The target is a bacterial propionate CoA-transferase, possibly a single domain of it: MASPHQFSYFQAGGFDCSLLSFLEIGQDGSVNVSRLAATPHRTAGAGGFVDITSRAKRIIFSGNFNAGAKMHIENGKLVIDKEGKIAKIVPQVSQVSFSGRKAAQTGQDITYVTERCVMKLLEGQLTVTEIAPGIDLQRDIIAQASGALHVAPNLKTMDAVLFHDSPMGLKL

The starting binder is a nanobody, numbered sequentially along its chain: QVQLQESGGGLVQPGGSLRLSCAASGTDSSLYSPGWYRQAPGKERELVASISSSGKITYAESVEGRFTISRDNVKNTLYLQMNSLKPEDTAMYYCRDAYRNSWGQGTQVTVSS

Structure prediction before any mutation:
């Protein structure tokens, strides 16, 4: 099982960009980080989460595409050995820690990054804009999401450097 | 790469009209999911109107029935017709290509006697 802690690191690259984790992402771009929102606001994300997401010019949510998948890297390509059973891309998040509707209203710059794809919030809808090398859009992304996903007209491949020498690289 | 240039702002009395234009240029000047946003001093930026990739149009509740968004795909230009202008419409108006997260520099609209 992929470690969620690899995607939970918060890096305040100054006040212009925030890197946050997610438990669920809804098709309206809303994010659930429920434990951070449900605690007495003293975890890494509770009180700071609201401040960070309200003030950041760019927000990046990162995490695994689903839960329970097994995968490896082969020749710069992501290969799924065993598919995960629990979707994290859902029609509606069970708790709203970050509102996709509010982000769409203000035009906030939100990016959602998984090992399989990069998504953006476009037209109030979660939209795939990049896919990992080796990943099939229909089989590995659309079919494995519980919520509806839109696909950008100029779908790109994620930077191959992410799939060679580092378990996780931040491309910004 | 796209560059966006707004025009058509100005000073107008309450009840008046303005038409904003946003010309897209650059190596790929096609607009993807374009929209108009506005920001008044001390206020949060807000969506005014947008056109989805499927052609669906969305308006902010405060402007519905008064503003009309349209586009010309041949000229790669986005328009906002603003009628029945009110003092609360006073703001800097920005054109955006949401796919590229590209913004114009804005055009000022001021509604005052």
């Amino acid at each position: 099982m992929a470690s969620p802690h690899q995607f939970s690191y918060f890096q305040a690259g100054g006040f212009d960009c925030s890197l946050l984790s997610f438990l669920e992402i809804g098709q309206d771009g809303s994010v659930n980080v429920s434990r951070l929102a449900a605690t007495p606001h003293r975890t890494a994300g509770a009180g700071g989460f609201v401040d960070i997401t309200s003030r950041a010019k760019r927000i990046i949510f990162s995490g695994n595409f689903n839960a329970g998948a097994k995968m490896h890297i082969e020749n710069g390509k992501l290969v799924i050995d065993k598919e995960g059973k629990i979707a994290k891309i859902v029609p509606q998040v069970s708790q709203v820690s970050f509102s996709g509707r509010k982000a769409a209203q203000t035009g906030q710059d939100i990016t959602y990054v998984t090992e399989r794809c990069v998504m953006k919030l476009l037209e109030g809808q979660l939209t795939v804009t990049e896919i990992a090398p080796g990943i099939d859009l229909q089989r590995d992304i659309i079919a494995q999401a519980s919520g509806a996903l839109h696909v950008a007209p100029n779908l790109k491949t994620m930077d191959a450097v992410l799939f060679h020498d580092s378990p996780m690289g931040l491309k910004l | 790469q796209v560059q966006l240039q707004e025009s058509g702002g100005g000073l107008v009395q309450p009840g008046g009209s303005l038409r904003l234009s946003c010309a897209a240029s650059g190596t790929d000047s096609s607009l993807y999911s374009p929209g108009w946003y506005r920001q008044a001093p001390g206020k949060e930026r807000e969506l005014v109107a947008s056109i989805s990739s499927s052609g669906k149009i969305t308006y902010a509740e405060s402007v519905e029935g008064r503003f009309t968004i349209s586009r010309d795909n041949v000229k790669n230009t986005l328009y906002l017709q603003m009628n029945s202008l009110k003092p609360e419409d006073t703001a800097m108006y920005y054109c955006r290509d949401a796919y590229r997260n590209s913004w114009g520099q804005g055009t000022q609209v001021t509604v005052s006697s």

The site has two main patches. At one, the binder's framework meets the target's K102–T106 helix and the following loop, with CDR3 reaching G107 and D109. At the other, the CDRs gather around the target's L122, E123 and A152–N154 loop. All structures and outcomes here are computed predictions, untested at the bench.

Each variant makes substitutions in the parent, the best design so far.

## D28L/S33N

In this model, D28L/S33N appears to leave the binder worse at binding the target. Both positions are in CDR1, where D28 only grazes the target's N154 and S33 hydrogen-bonds to its E123. The variant cannot be placed reliably on the target. Disturbing the serine's bond may be the cause, but the two substitutions cannot be separated, and both are dropped.

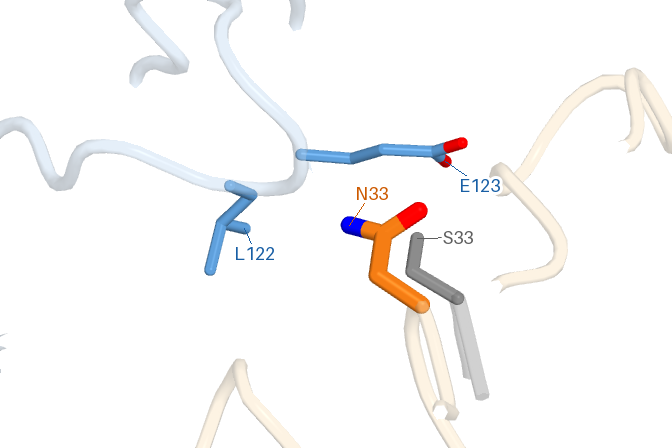
S33N beside the target's L122 and E123, with the old side chain in gray, the new one in orange and target residues in blue. Dashes in these pictures mark polar contacts in a single prediction; some don't hold up in repeat predictions, and the text doesn't count them.

## Y32W

Compared with the parent, the binder carrying Y32W shows about the same predicted affinity. In CDR1, Y32 rests against the target's P153 and hydrogen-bonds to N154. Tryptophan keeps P153 and reaches L122 but loses that bond, while the binder's R45 loses its bond to the target's G107 backbone. The extra nonpolar contact may offset these losses. Y32 stays.

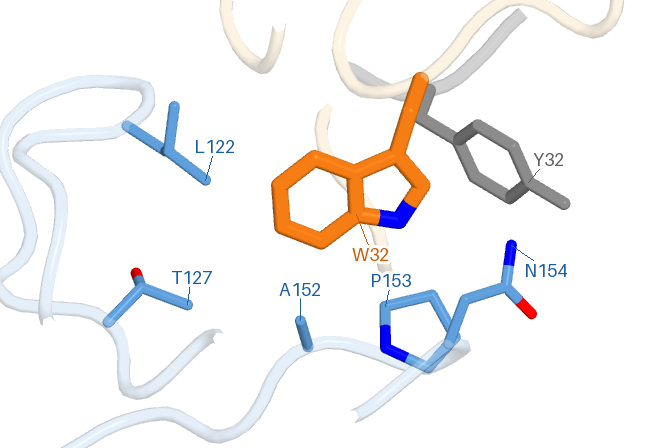
Y32W with the target's L122, P153 and N154.

## S53T/Y99K

Predicted affinity after S53T/Y99K is sharply reduced. In the parent, S53 of CDR2 hydrogen-bonds to the target's E123, while Y99 of CDR3 lies against L122, T129, A152 and N154 and bonds to the N154 backbone. The variant has no dependable binding arrangement. Lysine's charge may suit that partly nonpolar surface poorly, though threonine could contribute. Neither is kept.

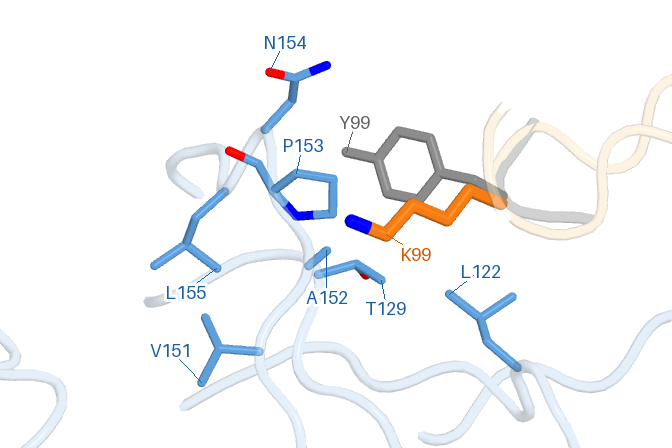
Y99K, laid onto the earlier design's pose, near the target's L122, T129, A152 and N154.

## R96W

Carrying R96W, the binder is predicted to form a much weaker interaction than the parent does. R96, in CDR3, lies against the target's G107 and hydrogen-bonds to its backbone. With tryptophan, the model finds no convincing complex. A rigid ring probably cannot replace arginine's flexible reach and hydrogen-bond donors, so R96 stays.

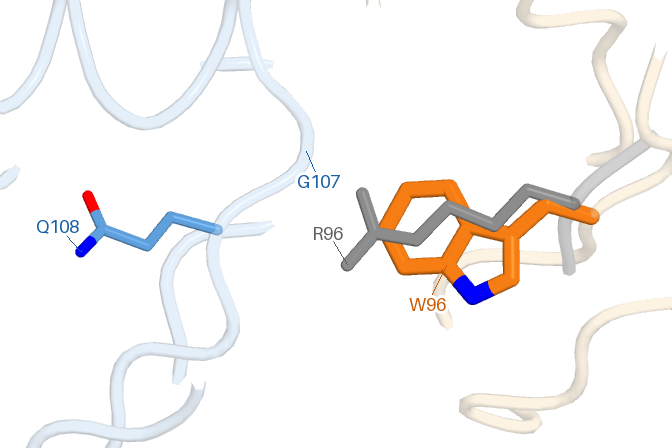
R96W next to the target's G107 and Q108.

## R96V/Y99H

Under R96V/Y99H, computed affinity goes down steeply. Valine has no side-chain donor for the target's G107 backbone, and histidine puts a smaller, polar ring where tyrosine meets L122 and A152. The binder's placement becomes uncertain. This fits a need for arginine at 96, although histidine may also hurt. The parent stands.

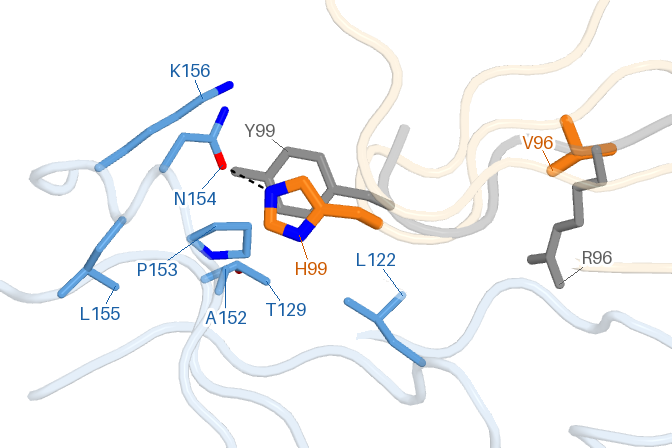
Y99H and R96V, with the target's L122, T129, A152 and N154.

## Y32F

Y32F appears to leave the modelled binder no better or worse at binding. Removing the hydroxyl removes the hydrogen bond to the target's N154, but the ring still lies against P153 and N154. As with tryptophan, this suggests that aromatic contact matters more here than the bond. The parent keeps its tyrosine.

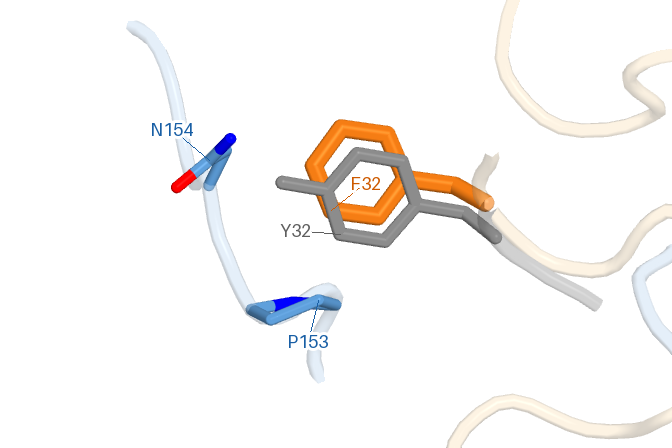
Y32F beside the target's P153 and N154.

## S52N/N101K

The binder carrying S52N/N101K shows a large predicted loss of affinity. In the parent, S52 of CDR2 touches the target's E123, and N101 of CDR3 hydrogen-bonds to D109. Lysine might seem a natural partner for that aspartate, yet no reliable complex emerges. Its length, or the target's nearby R58 and K120, could interfere, but S52N may equally be responsible. Both are discarded.

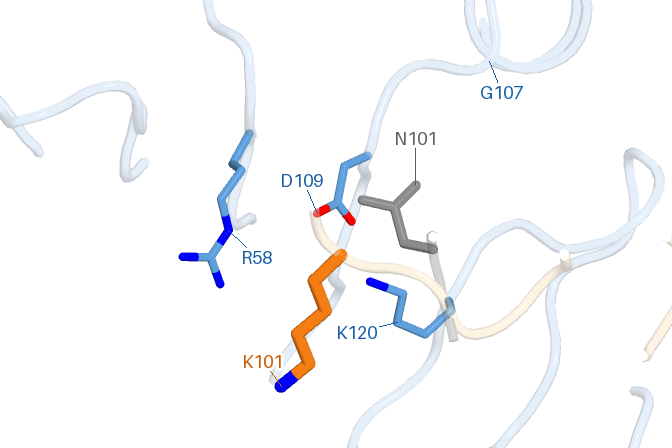
N101K among the target's R58, G107, D109 and K120.

## S33K/S52K

Computed affinity after S33K/S52K is greatly reduced. Both serines contact the target's E123, so two lysines might be expected to complement its charge. Instead, the model cannot settle on how the binder sits. Opposite charges need suitable geometry, and these long side chains may not find it together. The serines remain.

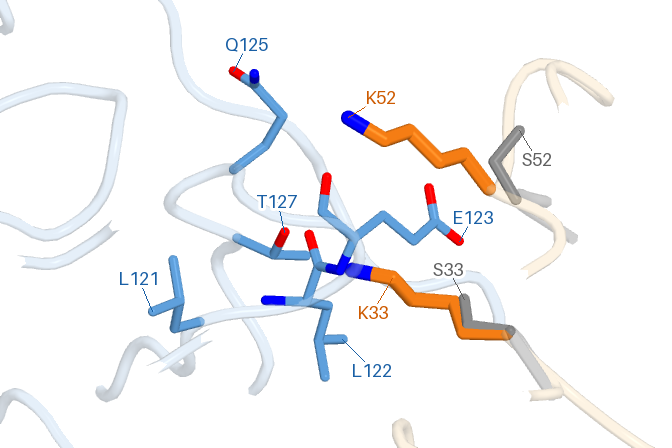
S33K and S52K, laid onto the earlier design's pose, around the target's L122, E123 and Q125.

## S52G/A98S

With S52G/A98S, the predicted interaction roughly matches the parent's. Glycine reduces position 52 to a glancing contact with the target's E123, and position 98 in CDR3 only brushes L122, whether alanine or serine. Neither original side chain seems to contribute much here, and the parent is unchanged.

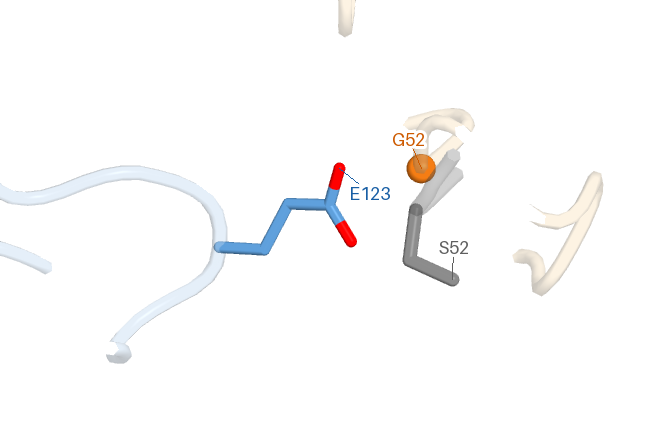
S52G beside the target's E123.

## S33H

Under S33H, modelled affinity goes down. Histidine replaces the small hydroxyl side chain that bonds to the target's E123, and the complex is no longer well defined. This isolates a cost at position 33. Together with the asparagine and lysine variants, it suggests limited room for anything larger, so serine stays.

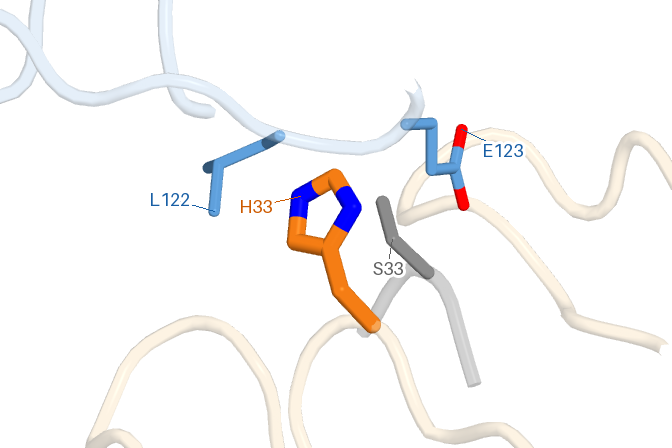
S33H with the target's L122 and E123.

## P34T/Y99M

In this model, P34T/Y99M appears to make the binder far better at binding. P34, in CDR1, has no consistent target contact, and threonine only skims E123. M99 keeps tyrosine's contacts with the target's L122 and A152 but gives up T129 and N154. The binder also loses hydrogen bonds from Y32 to N154 and from R45 to G107, along with S33's packing against E123.

These mostly lost contacts do not explain the gain. Flexible, nonpolar methionine may fit better, or removing proline may let CDR1 relax, but neither substitution is tried alone. This variant becomes the parent.

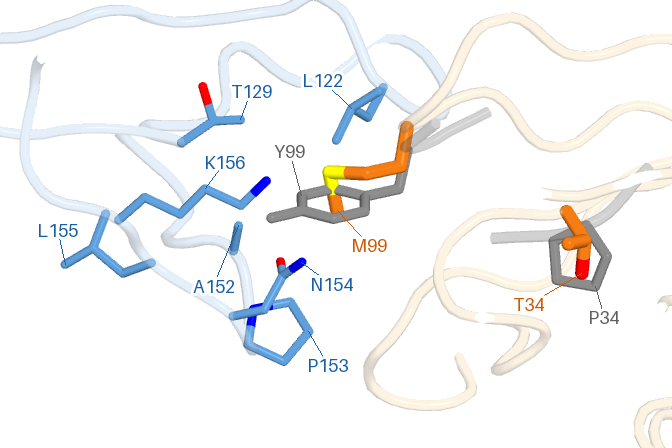
Y99M and P34T, with the target's L122, T129, A152 and N154.

## S52R/R96L

Against the new parent, the binder carrying S52R/R96L shows a large loss of predicted affinity. It gains an arginine near the target's E123 but loses the one bonded to G107, and has no trustworthy placement. Every variant lacking R96 has fared badly, which makes leucine the likelier cause, though R52 is not cleared. Neither carries forward.

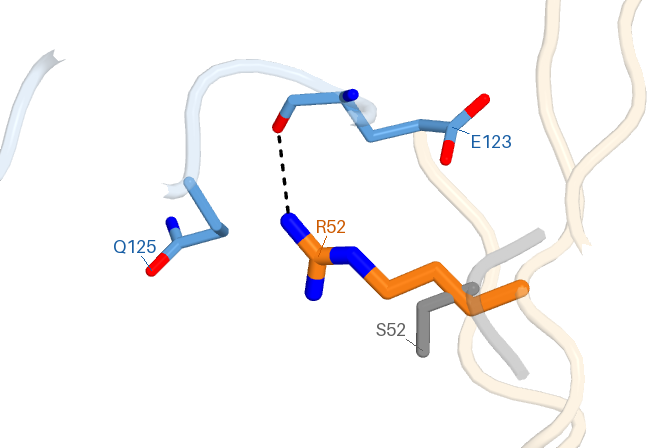
S52R near the target's E123 and Q125.

## S30R/S52G

Predicted affinity after S30R/S52G is improved. Position 30, in CDR1, makes no lasting target contact as serine or arginine, and glycine again loosens the contact with the target's E123. The contacts offer no explanation. S52G was part of a neutral pair earlier, but in a different parent, so R30 cannot simply take the credit. Both substitutions carry forward.

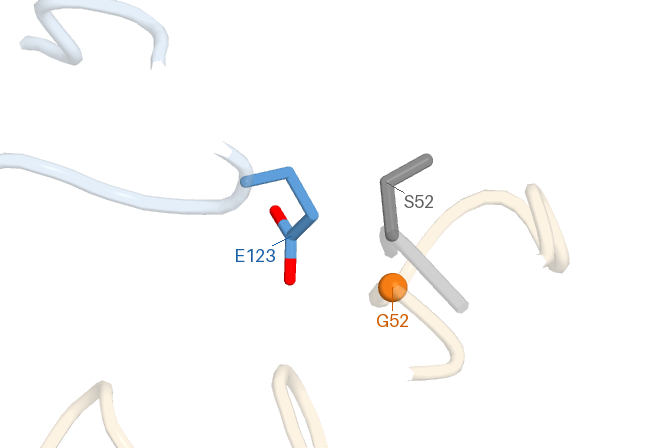
S52G next to the target's E123.

## S53N

Carrying S53N, the binder forms a weaker modelled interaction than the parent. By now, S53 rests against the target's P153. Asparagine keeps that contact, and its backbone gains a hydrogen bond to E123, but framework residue L47 loses its packing against the target's Q105. A small shift of the whole binder may cost more than the new bond returns. S53 is retained.

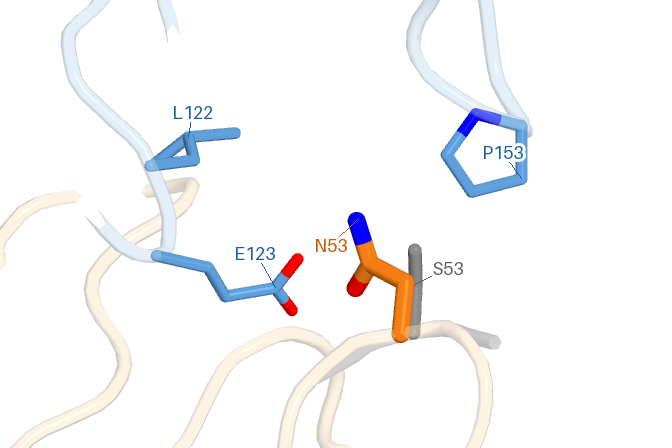
S53N with the target's L122, E123 and P153.

## G52H

Under G52H, predicted affinity goes up. Where glycine hardly reaches the target's E123, histidine lies against L122, Q125 and H150 and hydrogen-bonds to T127. Its ring, both flat and polar, seems well suited to this mixed surface. Nearby, the binder's S33 trades its bond to E123 for contact with L122, and framework residue Y37 now touches and hydrogen-bonds to E123. This variant becomes the parent.

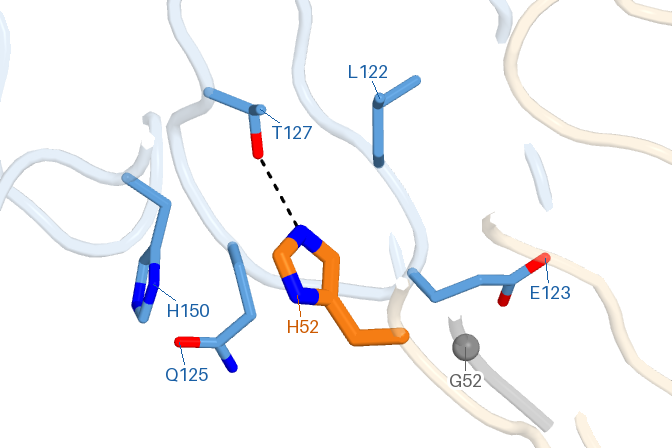
G52H among the target's L122, Q125, T127 and H150.

## G35Q/S50H

G35Q/S50H appears to leave the binder far worse at binding in the model. In the parent, G35 of CDR1 sits at the edge of contact with the target's E123, and S50 of CDR2 lies against it. With both enlarged, no credible complex is found. Crowding around the glutamate is plausible, though either substitution could be responsible. Neither is adopted.

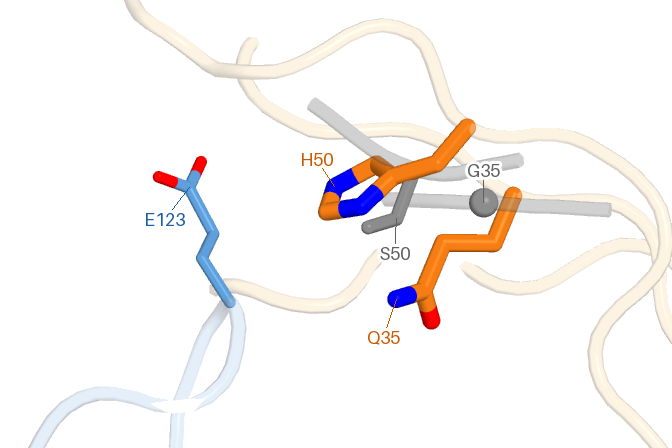
S50H and G35Q around the target's E123.

## The final design

The best design carries S30R/P34T/S52H/Y99M relative to the start. It is predicted to bind far better, with a confidently modelled interface.

Its sequence is: QVQLQESGGGLVQPGGSLRLSCAASGTDSRLYSTGWYRQAPGKERELVASIHSSGKITYAESVEGRFTISRDNVKNTLYLQMNSLKPEDTAMYYCRDAMRNSWGQGTQVTVSS

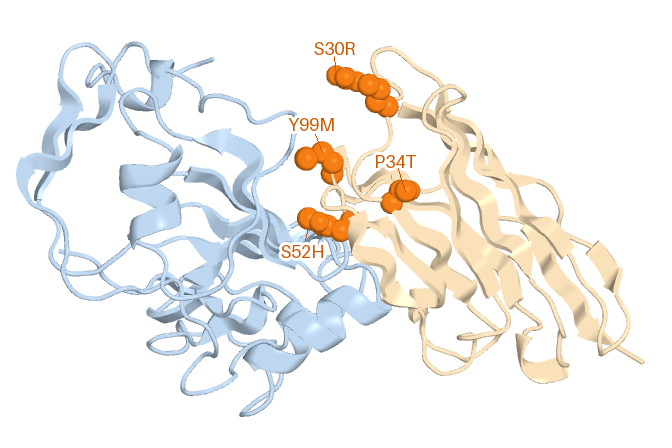
The final complex, with the target in pale blue, the binder in pale orange and side chains that differ from the start as orange spheres.

## What this target wants

The predictions favor arginine at binder position 96. In the final design it hydrogen-bonds to the target's G107 and Q108 backbone and forms a salt bridge with E123, linking the two patches. Beside it, the binder's N101 bonds to D109. The framework grips the target's helix, with E44 pairing with K102, R45 bonding to the T106 backbone, and L47 bonding backbone to backbone with Q105. The binder's Y37 and W103 cover G107. These framework positions were never varied, so their importance is inferred from contacts alone.

Around the target's L122, the predictions favor histidine at binder position 52, reaching T127, and methionine at 99, supported only in combination with T34. R30 likewise has support only as part of a pair. At 32, all three aromatics tried serve about equally against the target's P153.

Near the target's E123, the predictions favor keeping the binder's S33 and S53 and, less certainly, G35 and S50. They argue against replacing R96 with a hydrophobic residue, enlarging S33, or adding lysines simply because an acidic target residue is close.